# Designing a nanobody against a bacterial DUF721 domain-containing protein

Target sequence: MDKNKPKPIGEILNNVLKKVGVYENFKIQSNWEQIVGKEIASVTDPLLIESGTIEIRVKNTIWKRELDSMSDAIIKEINVFLGKKIVNKIVFKIGLRRRRT

Starting nanobody: QVQLVESGGGLVQAEGSLRLSCLVSGDFVFLYPMGWYRQAPGKQREFVARISIGDRTEYADSVRGRFTISKDNSKKTLYLQMGSLQPEDTAVYYCRLESSSGYWGQGTQVTVSS

The two are predicted to dock like this:
Amino acid sequence: MDKNKPKPIGEILNNVLKKVGVYENFKIQSNWEQIVGKEIASVTDPLLIESGTIEIRVKNTIWKRELDSMSDAIIKEINVFLGKKIVNKIVFKIGLRRRRT
Amino acid sequence: QVQLVESGGGLVQAEGSLRLSCLVSGDFVFLYPMGWYRQAPGKQREFVARISIGDRTEYADSVRGRFTISKDNSKKTLYLQMGSLQPEDTAVYYCRLESSSGYWGQGTQVTVSS
Repeated sequence: MDKNKPKPIGEILNNVLKKVGVYENFKIQSNWEQIVGKEIASVTDPLLIESGTIEIRVKNTIWKRELDSMSDAIIKEINVFLGKKIVNKIVFKIGLRRRRT
Repeated sequence: QVQLVESGGGLVQAEGSLRLSCLVSGDFVFLYPMGWYRQAPGKQREFVARISIGDRTEYADSVRGRFTISKDNSKKTLYLQMGSLQPEDTAVYYCRLESSSGYWGQGTQVTVSS
């Protein structure tokens, strides 16, 4: 079997249509403060969108609890920014921010 | 506990201006979207303006261009600047925290005379 066979272009397009691509993840990550505002951005990072779910790193359990109660508002702002309805669920994960103070 | 207290209502002549304030208490309150609603006598309560997370604003068509919603996090106050007021703007104005439970203030009367 030839394992080097290129995939049909229709299969590639279908995979993109089913999942948020690298471009949409990049746009959200690059514009996070604009999307959610300075206070929420200071305690969160968007991680990855896959199959309509966005993972968001959050500073601690206190913030996770508060942001869970705002999930619908956050989802709305993301989709407004993207100009299309891509995200329908958030998963918050607690973690340390390592890139900046 | 969340509390919302409106003020700044009163009697004003047509084409006049008023600024409503909503003093808000409670932890994390200013992270939620907040809005203004109004209820004229004999009518259902209707949306006026909203400020979302990220500070995007929305307005009812009837007030767009005349009213401006804003907030000041340091003063824990939501504002509605109302300009070019008309008799049809006469109503009790309510501030609301747009959480799943939805908290309302007690309202402030705005009366616009011709």

The site is mostly helical. The nanobody's CDR1 loop meets a largely hydrophobic patch around target Trp63 and Met70, while CDR2 faces target Val36, Ala73, Lys76 and Glu77. Numbering is sequential along each chain and follows no antibody scheme.

Every structure and every effect on binding described here comes from computation, not experiment. Each candidate makes one change to the working design, the best nanobody so far.

## 1. Leu31 to Val

Leu31, in CDR1, rests against target Glu39, Trp63 and Met70. Should this change be a priority when choosing binders to make?

Prediction: There is no particular reason, as binding is about the same. Valine keeps these contacts and adds target Ile40, but the working design retains leucine.

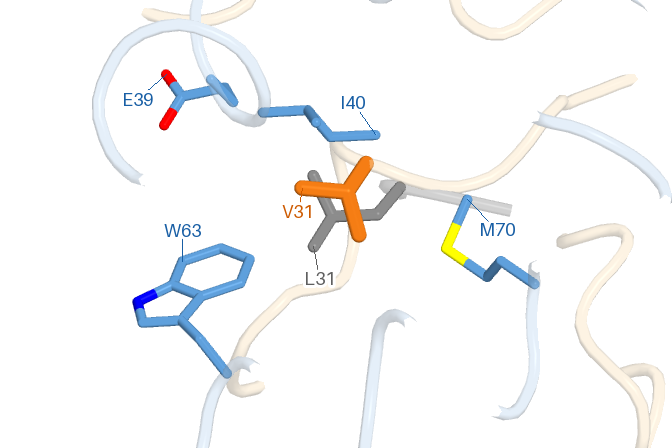
Leu31 to Val beside target Glu39, Ile40, Trp63 and Met70, with the old side chain gray, the new one orange and target residues blue. Throughout, dashed lines are the polar contacts of just the one model drawn; the text counts only contacts that most of the models share.

## 2. Leu31 to Ile

The same leucine lies against target Glu39, Trp63 and Met70. Would isoleucine disrupt binding?

Prediction: No, it enhances binding and is kept. Isoleucine trades Glu39 for target Ile40, and binder Ile53 gains contact with Met70. Valine also reached Ile40, so the benefit probably requires isoleucine's extra carbon as well as its branching.

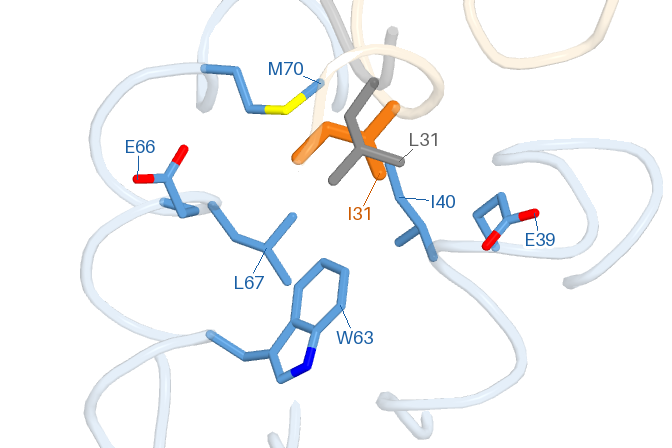
Leu31 to Ile among target Glu39, Ile40, Trp63, Glu66, Leu67 and Met70.

## 3. Tyr32 to Phe

In CDR1, Tyr32 now hydrogen-bonds to target Glu66 and leans on Met70. Would this candidate bind better or worse?

Prediction: Far worse, so tyrosine stays. No reliable binding arrangement emerges. Phenylalanine lacks only the hydroxyl, suggesting that this group helps anchor the loop.

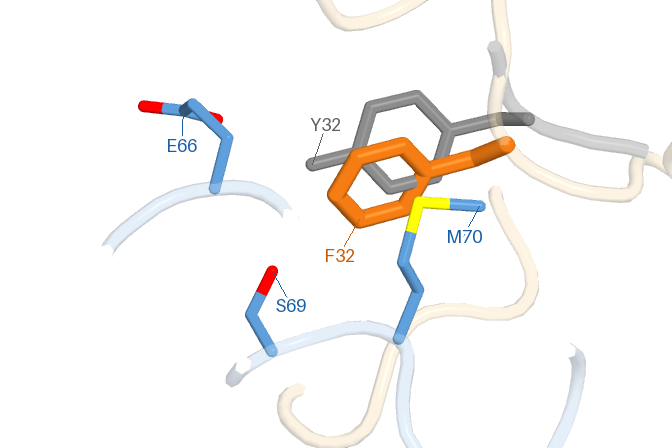
Tyr32 to Phe with target Glu66, Ser69 and Met70.

## 4. Ser52 to Asn

Ser52, in CDR2, only grazes target Glu77. Could asparagine give a tighter hold?

Prediction: Yes, and the change is adopted. Asparagine settles against Glu77, its longer polar side chain plausibly closing a gap beside the charged residue.

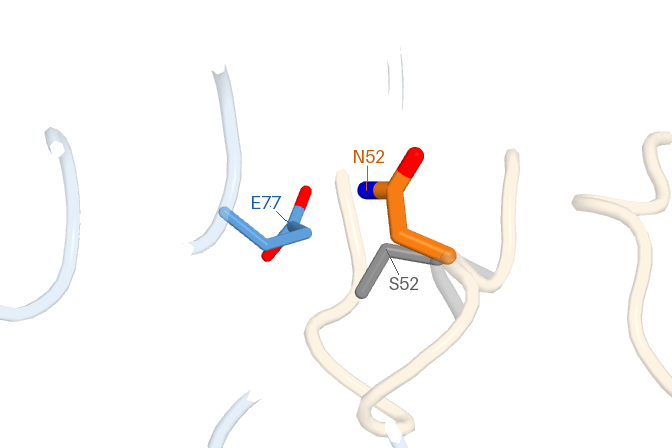
Ser52 to Asn beside target Glu77.

## 5. Pro33 to Val

Pro33, in CDR1, lightly brushes target Met70 and Ala73. Would valine help or hurt?

Prediction: Neither, really, so proline remains. Valine makes the same faint contacts, and another compact nonpolar residue appears to serve here.

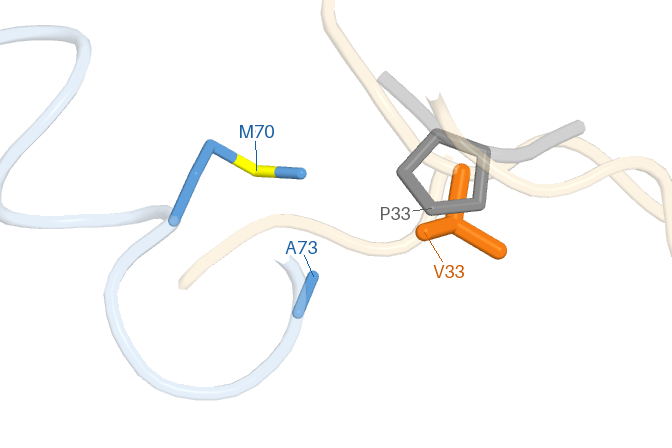
Pro33 to Val near target Met70 and Ala73.

## 6. Arg56 to Lys

Arg56, in CDR2, forms a salt bridge with target Glu77, lies against Val80 and sits near the similarly charged Lys76. How does this candidate compare with the working design?

Prediction: It binds far worse and is dropped. Lysine keeps the salt bridge and hydrogen-bonds to the target's Gln34 backbone, but leaves Val80. Arginine's reach and broad, flat tip probably matter beyond its charge.

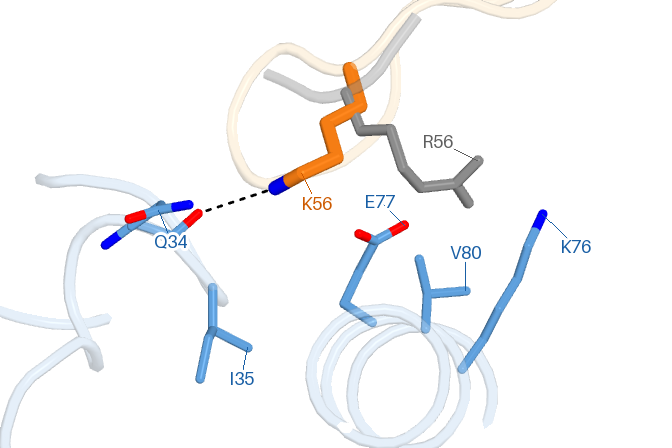
Arg56 to Lys with target Gln34, Ile35, Lys76, Glu77 and Val80.

## 7. Tyr32 to Leu

Tyr32 hydrogen-bonds to target Glu66 and touches Met70. Does leucine deserve priority?

Prediction: No, binding falls sharply, and tyrosine stays. Leucine still meets Met70, and binder Ile53 gains target Ala73, but the hydrogen bond disappears. Hydrophobic contact alone seems insufficient.

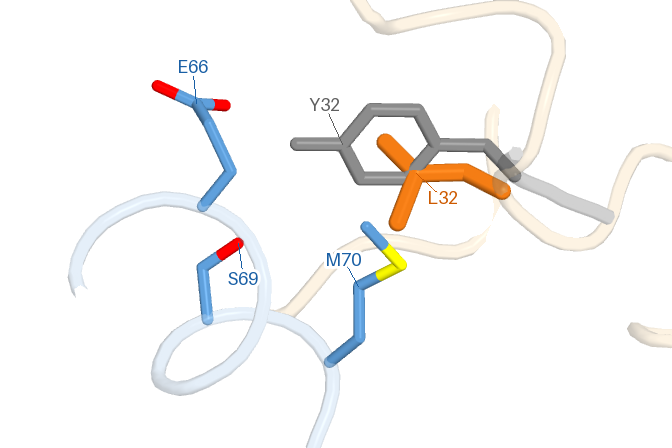
Tyr32 to Leu with target Glu66, Ser69 and Met70.

## 8. Phe30 to Tyr

Phe30, in CDR1, scarcely reaches target Glu39. Would tyrosine disrupt binding?

Prediction: No, binding looks undisturbed. Tyrosine is equally peripheral, so its hydroxyl apparently adds little. Phenylalanine remains.

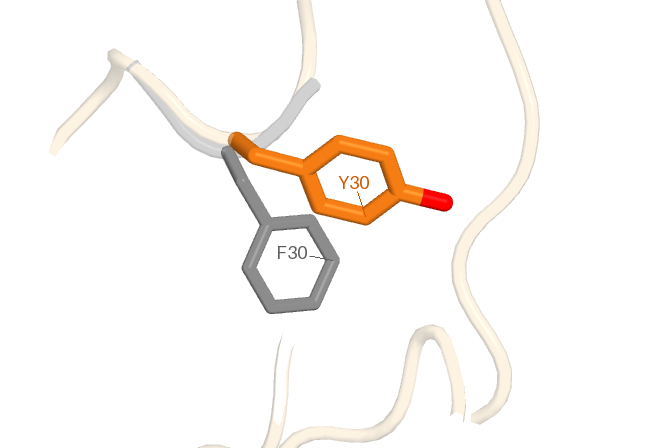
Phe30 to Tyr, with no target residue close enough to draw.

## 9. Ile53 to Val

Ile53, in CDR2, nestles against target Val36, Ile40, Ile74 and Glu77. Would this candidate bind better or worse?

Prediction: Better, and it becomes the working design. Valine keeps Val36 and Glu77, exchanging Ile40 and Ile74 for Ala73. The smaller hydrophobic side chain may seat more comfortably, though the contacts alone do not explain the gain.

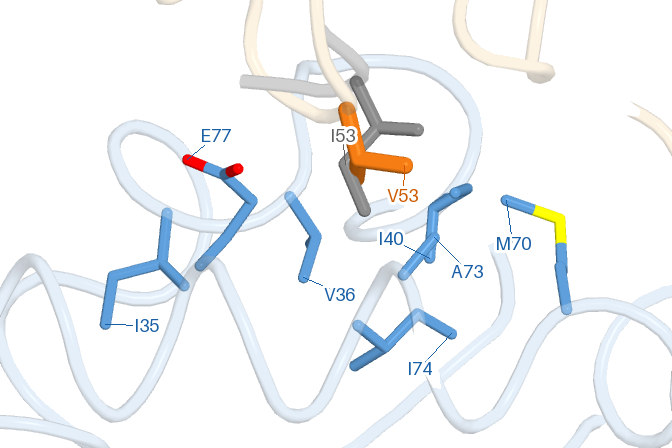
Ile53 to Val among target Ile35, Val36, Ile40, Met70, Ala73, Ile74 and Glu77.

## 10. Gly54 to Ser

Gly54, in CDR2, skims the target from Gln34 to Gly37. Could serine tighten the hold?

Prediction: No, the hold loosens, so glycine stays. Serine touches target Ile35 and hydrogen-bonds to Glu77, while binder Val53 shifts from target Ala73 to Ile40. Accommodating a side chain may cost more than the new bond repays.

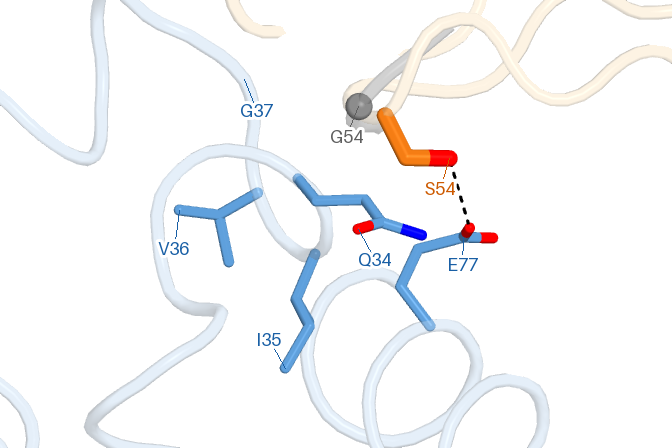
Gly54 to Ser with target Gln34 through Gly37 and Glu77.

## 11. Ser100 to Gly

Ser100, in CDR3, makes marginal contact with target Ser69. Would glycine help or hurt?

Prediction: Neither, and serine is retained. Glycine has no consistent target contact, suggesting that this position contributes little.

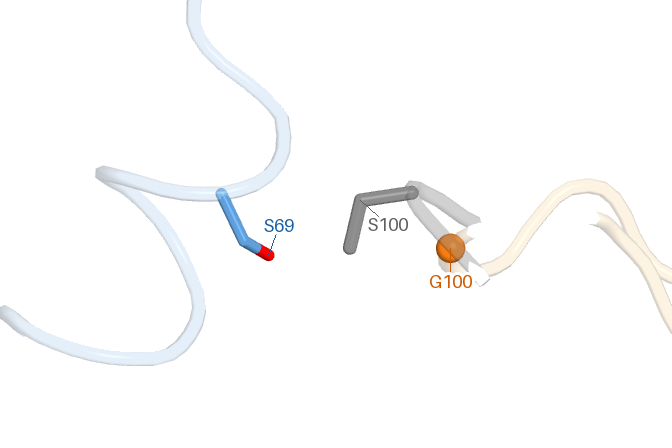
Ser100 to Gly near target Ser69.

## 12. Tyr32 to Leu

With Val53 in the working design, Tyr32 hydrogen-bonds to target Glu66 and Ser69 and rests on Met70. How does leucine compare in this setting?

Prediction: It again binds far worse and is discarded. Only the Met70 contact survives. Together with the phenylalanine result, this points to the hydroxyl's importance.

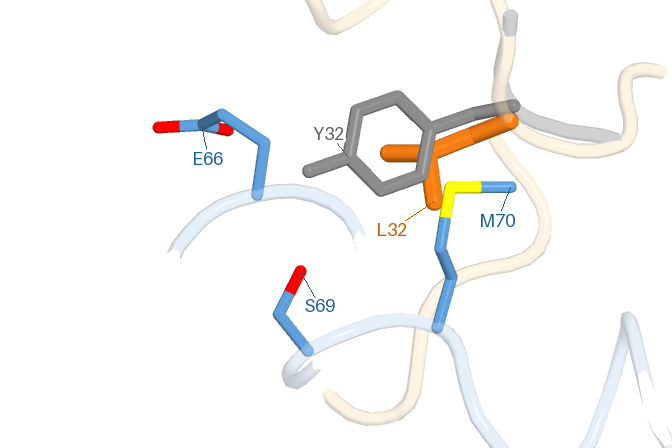
Tyr32 to Leu beside target Glu66, Ser69 and Met70.

## 13. Pro33 to Ser

Pro33 now sits against target Ala73. Should the serine candidate be prioritized?

Prediction: No, binding falls, and proline stays. Serine and binder Val53 both lose close contact with Ala73, although binder Asn52 gains a hydrogen bond to target Lys76. Since valine was tolerated, nonpolar bulk probably matters more than proline's ring.

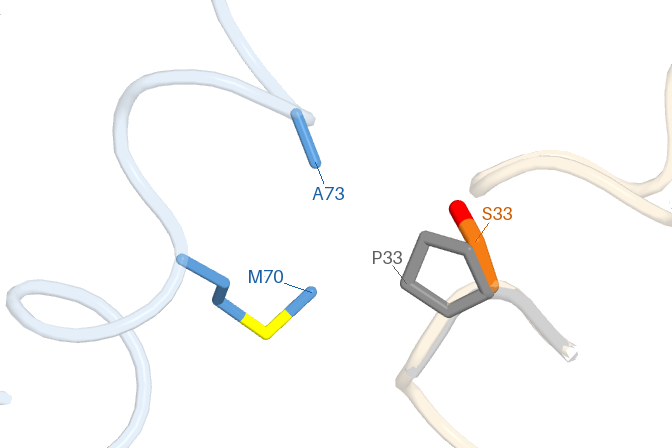
Pro33 to Ser near target Met70 and Ala73.

## 14. Asn52 to Ile

Asn52 lies against target Glu77. Would isoleucine disrupt binding?

Prediction: Yes, severely, so asparagine remains. Isoleucine hardly reaches Glu77, binder Val53 loses target Ala73, and binder Arg50 is no longer near target Lys76. A branched hydrophobic residue likely suits this charged surface poorly and shifts the loop.

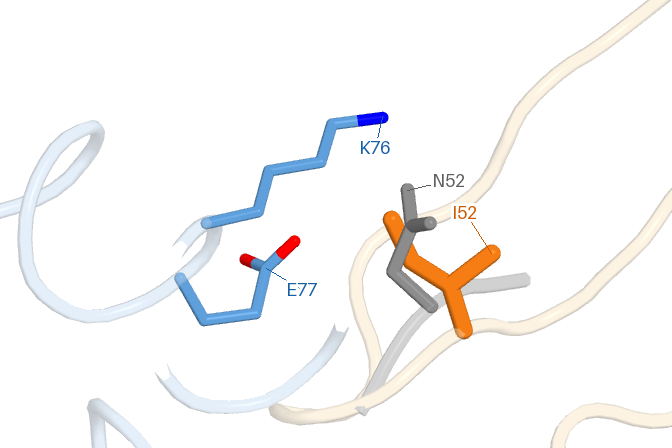
Asn52 to Ile with target Lys76 and Glu77.

## 15. Gly54 to Glu

Gly54 passes lightly over target Gln34 through Gly37. Would this candidate bind better or worse?

Prediction: Far worse, so glycine is kept. The complex cannot be modelled with confidence. As with serine, crowding is plausible, perhaps compounded by negative charge near target Glu77.

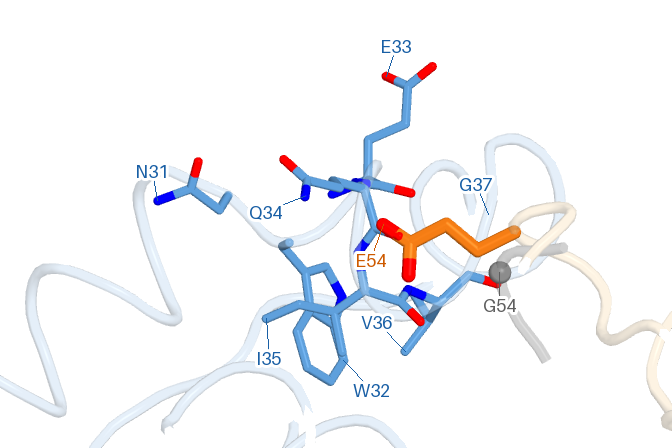
Gly54 to Glu laid onto the earlier design's pose, with target Asn31 through Gly37.

## 16. Phe30 to Tyr

With Val53 present, Phe30 still only brushes target Glu39. Could tyrosine tighten the hold here?

Prediction: No, the hold stays similar, and phenylalanine remains. Tyrosine again makes only a glancing contact with Glu39.

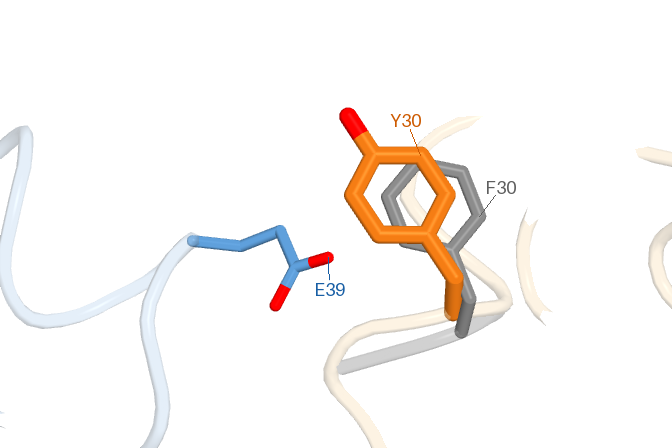
Phe30 to Tyr near target Glu39.

## What this target wants

The best design carries Leu31 to Ile, Ser52 to Asn and Ile53 to Val. It is predicted to bind far better than the starting nanobody, with moderate confidence in the modelled interface.

Final nanobody: QVQLVESGGGLVQAEGSLRLSCLVSGDFVFIYPMGWYRQAPGKQREFVARINVGDRTEYADSVRGRFTISKDNSKKTLYLQMGSLQPEDTAVYYCRLESSSGYWGQGTQVTVSS

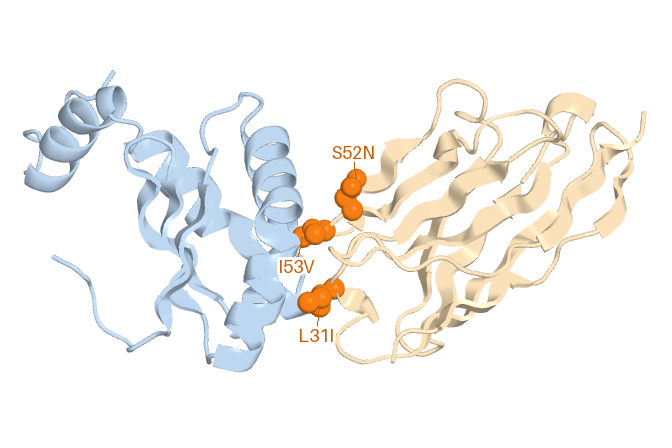
The final complex, with the target pale blue, the binder pale orange and the changed side chains as orange spheres.

In CDR1, the predictions favor isoleucine at 31 against target Ile40, Trp63 and Met70, tyrosine at 32 for hydrogen bonds to target Glu66 and Ser69, and a compact nonpolar residue at 33 over target Ala73.

In CDR2, they favor polar asparagine at 52 beside target Glu77, valine at 53 against target Val36 and Ala73, glycine at 54, and arginine at 56 spanning target Glu77 and Val80. Binder Phe28 also rests on target Ile62, Trp63 and Glu66, and binder Glu58 pairs with target Lys76, but neither position was varied.

The changes tried at binder positions 30 and 100 make little predicted difference. The predictions argue against removing the hydroxyl at 32, adding a side chain at 54, or using serine at 33, isoleucine at 52 or lysine at 56, even where a new hydrogen bond results.